Substitutions in a minibinder against adenosylcobinamide kinase

The site on this Actinomycetota adenosylcobinamide kinase posed a mixed chemical problem. A binder had to cover nonpolar side chains on strands and loops while also accommodating charged residues and exposed backbone groups, which are costly to bury without a partner. All structures and effects on binding described here were computed, not measured.

Target sequence: MITLVLGGARSGKSAVGEALVTKCGRSVTYVATADPANDQEFLARVAQHRQRRPSDWVTIECGVELATAVAGLDGVVLIDSLGTWLARWPDFAVNVASLLEAFDRVKGDVVIVSDEVGLGVHPTSEVGRAYRDALGSLNQSMADYADTVFLVVAGQVLTLKGGHHS

Starting binder, 88 residues: SAEGLSEEEKLKIFLQIMEEIAAELFKEYLKRLKATDDPEERQRILQEFREKARKEVEKYKEYASPEQVEEMVNNMYKMLKKIFKAQQ

Folding the sequences together gives this model.
Amino acid sequence: MITLVLGGARSGKSAVGEALVTKCGRSVTYVATADPANDQEFLARVAQHRQRRPSDWVTIECGVELATAVAGLDGVVLIDSLGTWLARWPDFAVNVASLLEAFDRVKGDVVIVSDEVGLGVHPTSEVGRAYRDALGSLNQSMADYADTVFLVVAGQVLTLKGGHHS
Amino acid sequence: SAEGLSEEEKLKIFLQIMEEIAAELFKEYLKRLKATDDPEERQRILQEFREKARKEVEKYKEYASPEQVEEMVNNMYKMLKKIFKAQQ
Repeated sequence: MITLVLGGARSGKSAVGEALVTKCGRSVTYVATADPANDQEFLARVAQHRQRRPSDWVTIECGVELATAVAGLDGVVLIDSLGTWLARWPDFAVNVASLLEAFDRVKGDVVIVSDEVGLGVHPTSEVGRAYRDALGSLNQSMADYADTVFLVVAGQVLTLKGGHHS
Repeated sequence: SAEGLSEEEKLKIFLQIMEEIAAELFKEYLKRLKATDDPEERQRILQEFREKARKEVEKYKEYASPEQVEEMVNNMYKMLKKIFKAQQ
């Protein structure tokens, strides 16, 4: 089962994704896609996540190779995030087809966290516009593929597709 | 206040506040939209949402350009309709 969790930068989307995989009660593989070499604040957040994460979670840090990293995984997979994965690609030219093929081979569940771009304002830079457009397209492709889509807005979870509403 | 903040810092604060405003308005107006099957009443509720959103967003215009304020109102309106359609 594929679940997509969308939200703004400080929406609580990562916490929602973490709660979903924790509730599953299966072994968790956490896939971090941000570039650790670019930002000391990022390194601190990764270390903080590692310290607070249950010790039985397996952590994978990956760059562009997300499809390879998740292919054939068992249990539940948490990917955080598509936005930081997209940023690793030259010209944001991700291979969506390869990623979806990899998801077909995951035997368990996948929870995917991504940045919602619909409640933002139009970027002024050419690179910012290209990124937003590419991420919007990627999110749409992923939402079409996913069984369930949630939007997180200031900690509130709103269902956009599928799921049980209990 | 916005005094002394870079344009990037102003935008970050603006977007944080807008998310809180959006959450509150979506909760209220989704409830109202779901409470009626009348297309004309739904259209009135949507127009009321847009007017309310503009009023709330404009309170924070020191953090954003007039163009960004209008864009945010439009994006909240579009998102409300998207959420409502998905939940029917």

The binder met the target through helices 1 and 3. Each mutant was built on the best design so far, the incumbent, and compared with it.

The Q16L/E19M mutant was predicted to bind far worse than the incumbent. In helix 1, binder Gln16 had rested against target Arg10, while Glu19 had contacted target Ser11, Val153 and Ala154 and hydrogen-bonded to the Ala154 backbone. Both replacements were nonpolar, which may have left polar groups unpartnered, but the mutant could not be placed reliably on the target.

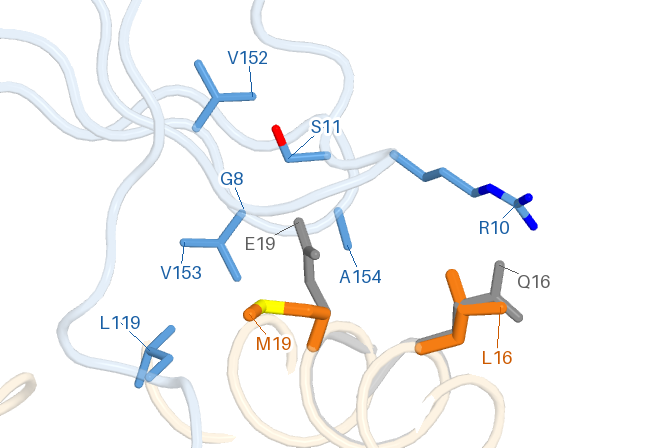
E19M and Q16L near target Arg10, Ser11, Val153 and Ala154, with old side chains in gray, new ones in orange and target residues in blue. The close-ups each come from a single predicted structure, whose polar contacts are dashed; the description keeps to bonds found in a majority of the models.

With Q16L/M79L introduced, predicted affinity fell sharply, and no dependable complex emerged. Binder Met79 in helix 3 had lain against target Glu116, Gly118, Leu119 and Leu151. A shorter, branched leucine might fit there poorly, although the accompanying leucine beside Arg10 could equally have been responsible.

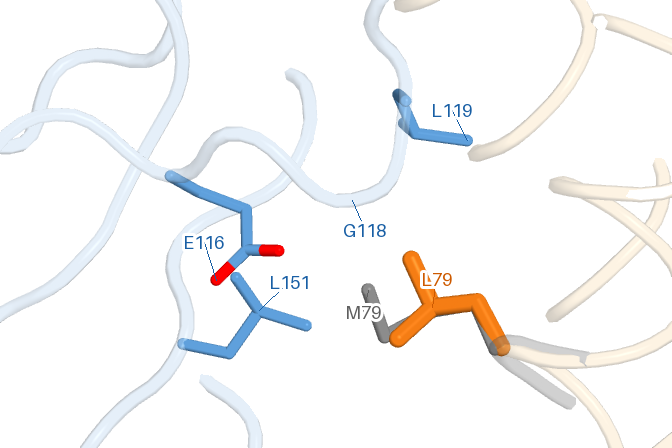
M79L with target Glu116, Gly118, Leu119 and Leu151.

The outcome of E19S/M76V was a steep decline in modelled binding. Serine was probably too short to reproduce the hydrogen bond from binder Glu19 to Ala154, whereas Met76 in helix 3 had only grazed target Leu119. The binding mode became uncertain, and the two effects could not be separated.

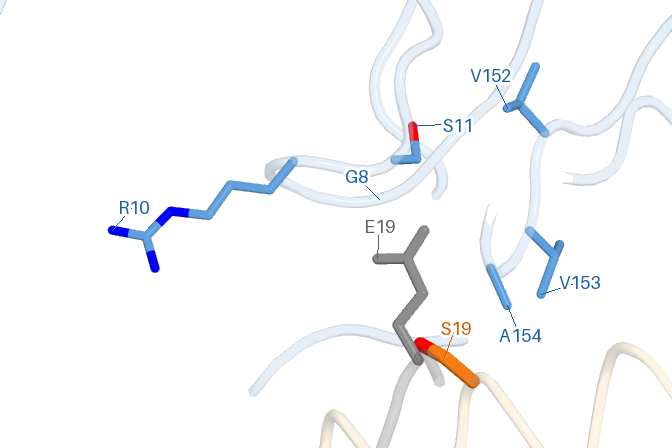
E19S near target Ser11, Val153 and Ala154.

Predicted binding after E19V/E20F/Q87S deteriorated greatly, leaving no trustworthy arrangement. Valine removed the carboxylate of binder Glu19, and phenylalanine added bulk where Glu20 had just reached target Ala154. Serine shortened Gln87, which had hydrogen-bonded from helix 3 to the backbone of target Thr159. Any of these might have contributed.

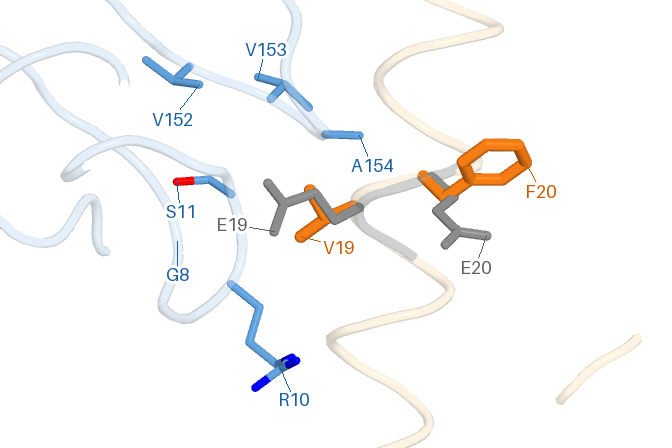
E19V and E20F, laid onto the earlier design's pose, near target Ser11, Val153 and Ala154.

The I83M mutant was expected to be a much poorer binder than the incumbent. Binder Ile83 in helix 3 had nestled against target Leu151 and Leu160, and this substitution alone left the docking unresolved. Since methionine is also nonpolar, the patch seemed to need the compact, branched shape of isoleucine.

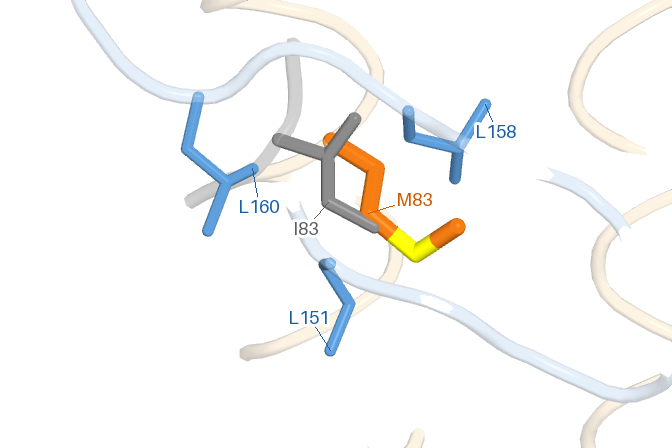
I83M with target Leu151, Leu158 and Leu160.

With Q68F/E71H/Q87K introduced, computed affinity dropped steeply. In helix 3, binder Gln68 and Glu71 had both contacted target Val121. Glu71 had also touched His122, hydrogen-bonded to its backbone and formed a salt bridge with Arg132. Histidine lacked that negative charge, phenylalanine added bulk, and lysine may have disrupted the Gln87 bond to Thr159. No credible complex was available to distinguish these possibilities.

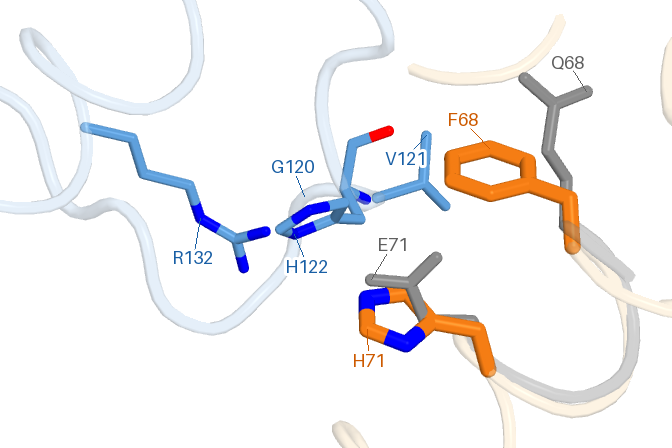
E71H and Q68F, laid onto the earlier design's pose, near target Val121, His122 and Arg132.

The predicted result of E19A/Q68S was a large loss of binding, with no well-defined placement. Both binder side chains shrank, presumably giving up the hydrogen bond to target Ala154 and some coverage of Val121.

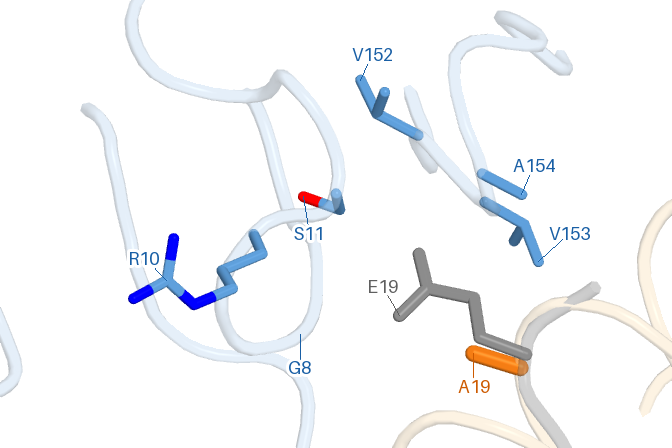
E19A near target Ser11, Val153 and Ala154.

Modelled binding after A23G improved greatly, and this mutant became the incumbent. Binder Ala23 in helix 1 had pressed against target Val153, whereas Gly23 made a backbone hydrogen bond to Gln156. Binder Phe26, already against Leu119, now also reached Val153, and Lys27 met Gln156. Glycine usually costs helix stability, but here removing a methyl group apparently let the helix settle closer to the target.

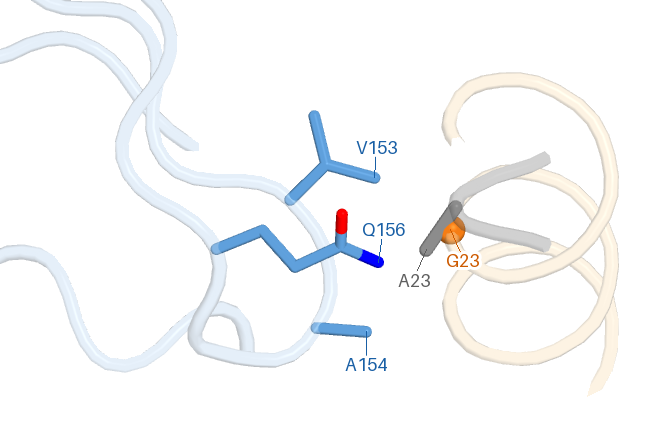
A23G with target Val153, Ala154 and Gln156.

The K27E mutant was predicted to fall far behind the incumbent. Glutamate still contacted target Gln156, as lysine had, but the hydrogen bond from binder Gly23 to that residue disappeared. Reversing the charge one helical turn away may have shifted the local geometry enough to break it.

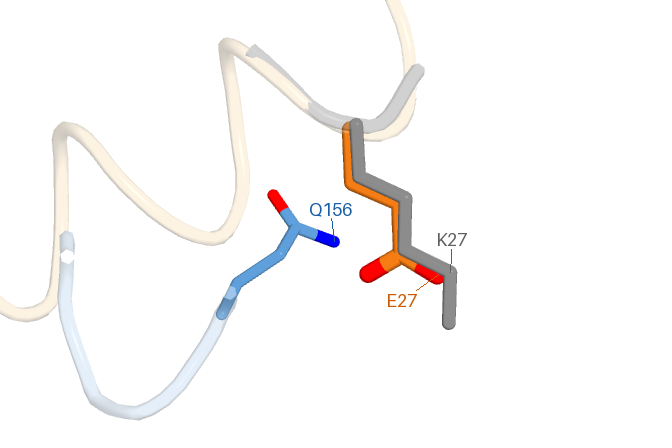
K27E beside target Gln156.

With Q16D/K82R introduced, predicted affinity rose, and both substitutions were carried forward. Binder Asp16 kept the contact that glutamine had made with target Arg10 and added a salt bridge. In helix 3, Lys82 had only skimmed target Leu160, whereas Arg82 formed a salt bridge with Glu116. Charge complementarity was a plausible explanation, though neither substitution could be credited alone.

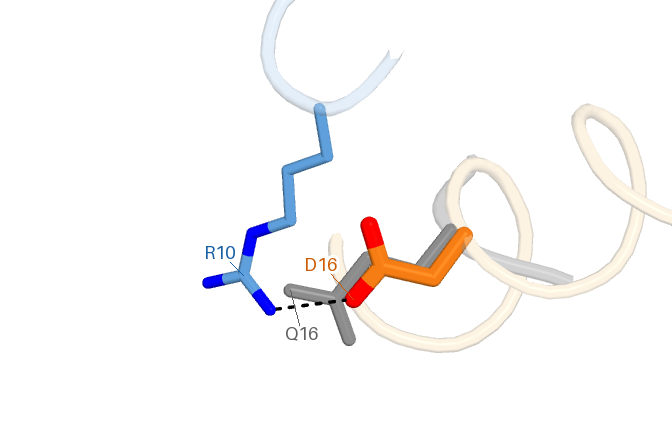
Q16D beside target Arg10.

The computed outcome of L15R/E71Q/A86L was a severe decline, and the mutant's position on the target was unclear. Arginine brought charge to helix 1 where binder Leu15 had brushed target Leu119 and Gly120. Leucine may have crowded Leu160, against which Ala86 had sat. Glutamine neutralized Glu71, perhaps weakening its bond to the His122 backbone, but the Arg132 salt bridge was already absent from the incumbent.

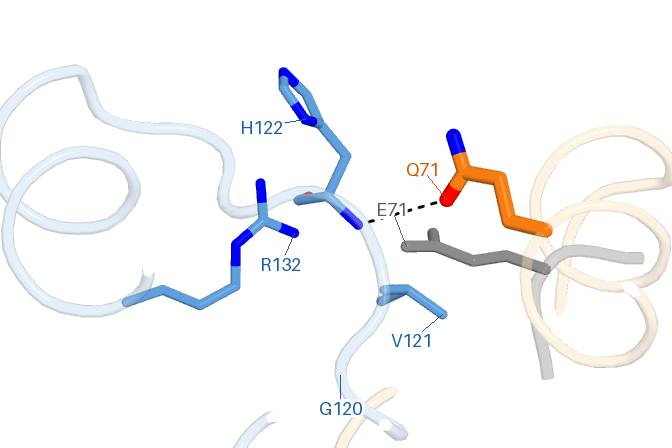
E71Q near target Val121, His122 and Arg132.

Predicted binding after I17E/E20Q/R42H improved, making this mutant the incumbent. Binder position 17 in helix 1 and position 42 in helix 2 had no persistent target contact before or after, and Gln20 approached target Ala154 as marginally as Glu20 had. The contacts did not explain the gain.

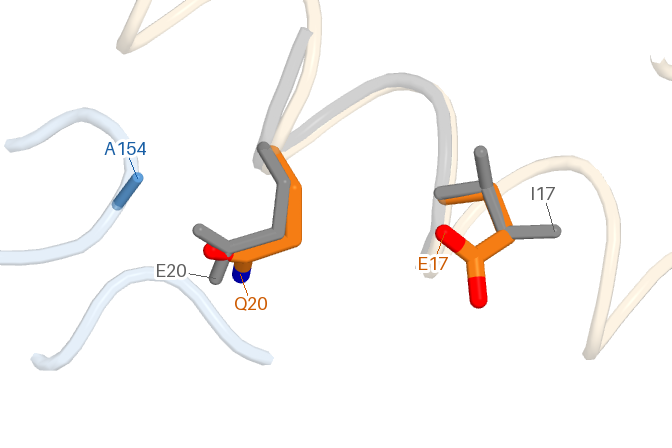
E20Q and I17E, shown with target Ala154.

The E19F/G23M/R82F mutant was expected to bind much more weakly than the incumbent, and it yielded no reliable structure of the complex. The new side chains could not supply the hydrogen bond from binder Glu19 to target Ala154 or the salt bridge from Arg82 to Glu116. Methionine also put bulk at position 23, where even alanine had been less favorable than glycine.

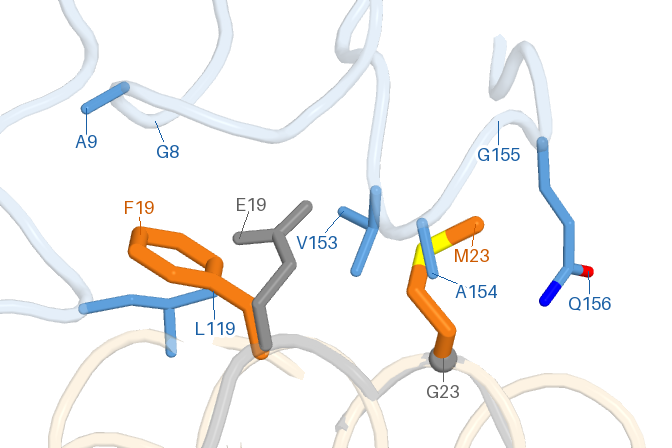
E19F and G23M, laid onto the earlier design's pose, near target Val153, Ala154 and Gln156.

With L11H/E19L/M72Q introduced, modelled affinity fell heavily. Binder Leu19 contacted target Leu119 instead of Ser11, Val153 and Ala154, and the Ala154 hydrogen bond was gone. His11 in helix 1 lay against Val121, which leucine had scarcely reached. Gln72 in helix 3 exchanged methionine's packing against Leu119 and Gly120 for a Val121 contact and a hydrogen bond to the Leu119 backbone.

Elsewhere, binder Leu15, Glu71 and Asn75 gained interactions with target Gly120, His122 and Leu119, respectively. However, Asp16 lost its packing against Arg10, Phe26 left Val153, and the Arg82 salt bridge broke. The binder seemed to have shifted toward the loop around Gly120 at the expense of the wider interface.

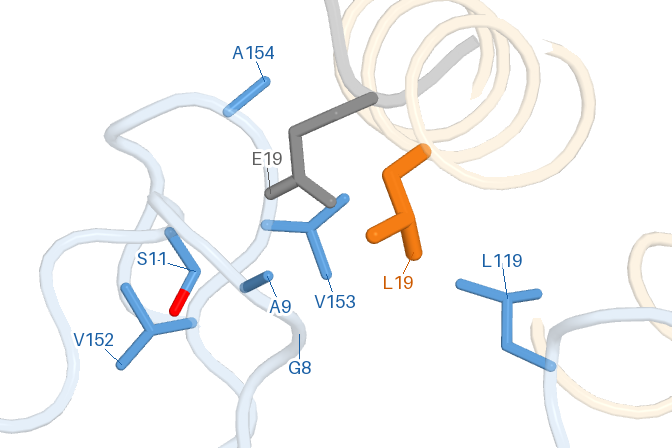
E19L with target Ser11, Leu119, Val153 and Ala154.

The predicted outcome of K12D was essentially no change, and the incumbent was retained. Binder Lys12 in helix 1 had placed a like charge near target Arg10, and aspartate replaced it with a salt bridge. Asp16 already paired with that arginine, so another partner may have added little.

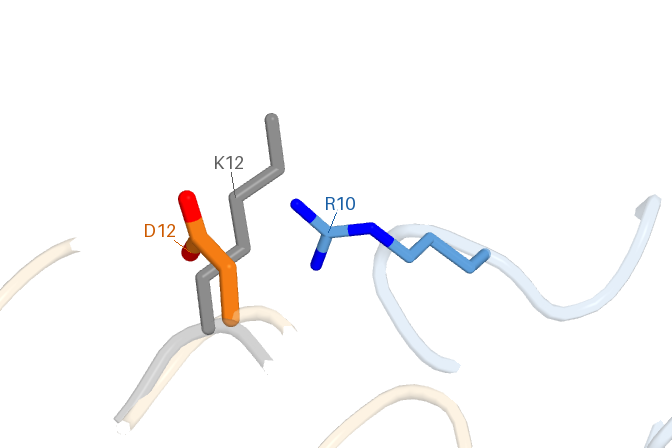
K12D beside target Arg10.

Computed binding after L15I deteriorated. Binder Leu15 had only lightly touched target Leu119 and Gly120, while isoleucine sat against Gly120 and Val121. The added packing did not account for the loss, though branching close to the backbone may have been awkward in this part of the helix.

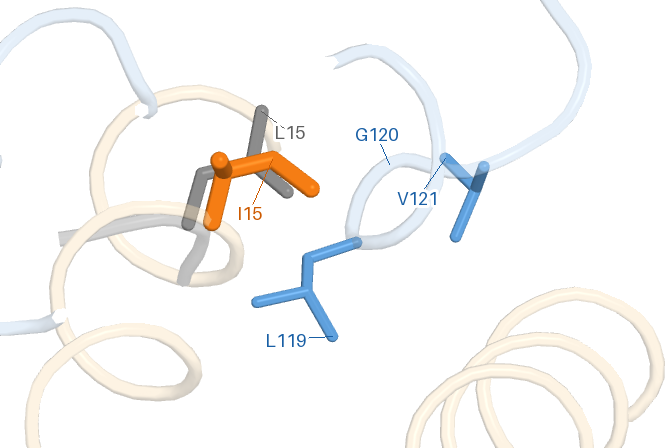
L15I with target Leu119, Gly120 and Val121.

The best design overall carried Q16D/I17E/E20Q/A23G/R42H/K82R. It had a confidently modelled interface and was predicted to bind far better than the starting binder.

Final binder: SAEGLSEEEKLKIFLDEMEQIAGELFKEYLKRLKATDDPEEHQRILQEFREKARKEVEKYKEYASPEQVEEMVNNMYKMLKRIFKAQQ

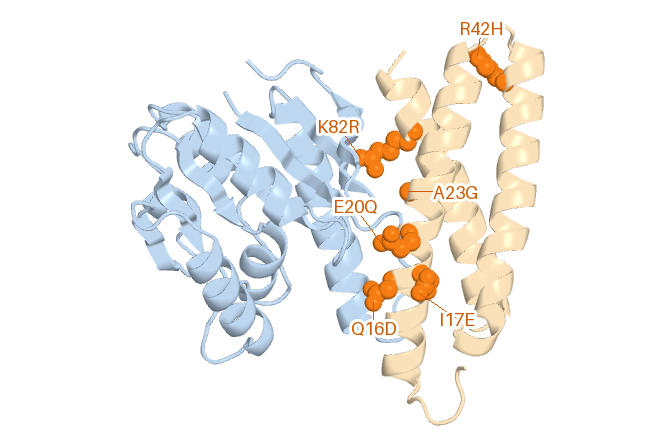
The final complex, with the target in pale blue, the binder in pale orange and side chains that differ from the start as orange spheres.

On helix 1, the predictions favored glycine at binder position 23, with Phe26 covering target Leu119 and Val153 and Lys27 beside Gln156. They also favored keeping Glu19 against the Ala154 backbone: every mutant lacking it fared far worse, although each carried other substitutions. Asp16 opposite target Arg10 and, on helix 3, Arg82 opposite Glu116 were favored as a pair.

The rest of helix 3 in the preferred model supplied both nonpolar and polar partners. Met72 and Met79 flanked target Leu119, branched Ile83 met Leu151, Leu158 and Leu160, and small Ala86 lay against Leu160. Gln68 covered Val121, while Glu71, Asn75 and Gln87 hydrogen-bonded to the backbones of His122, Gly120 and Thr159. Of these binder residues, only Ile83 was tested alone.

The predictions argued against added bulk at position 23, glutamate at 27, methionine at 83 and isoleucine at 15, and showed no benefit from a further acid near Arg10. They favored a close fit with backbone hydrogen bonds preserved over simply adding nonpolar surface or contacts.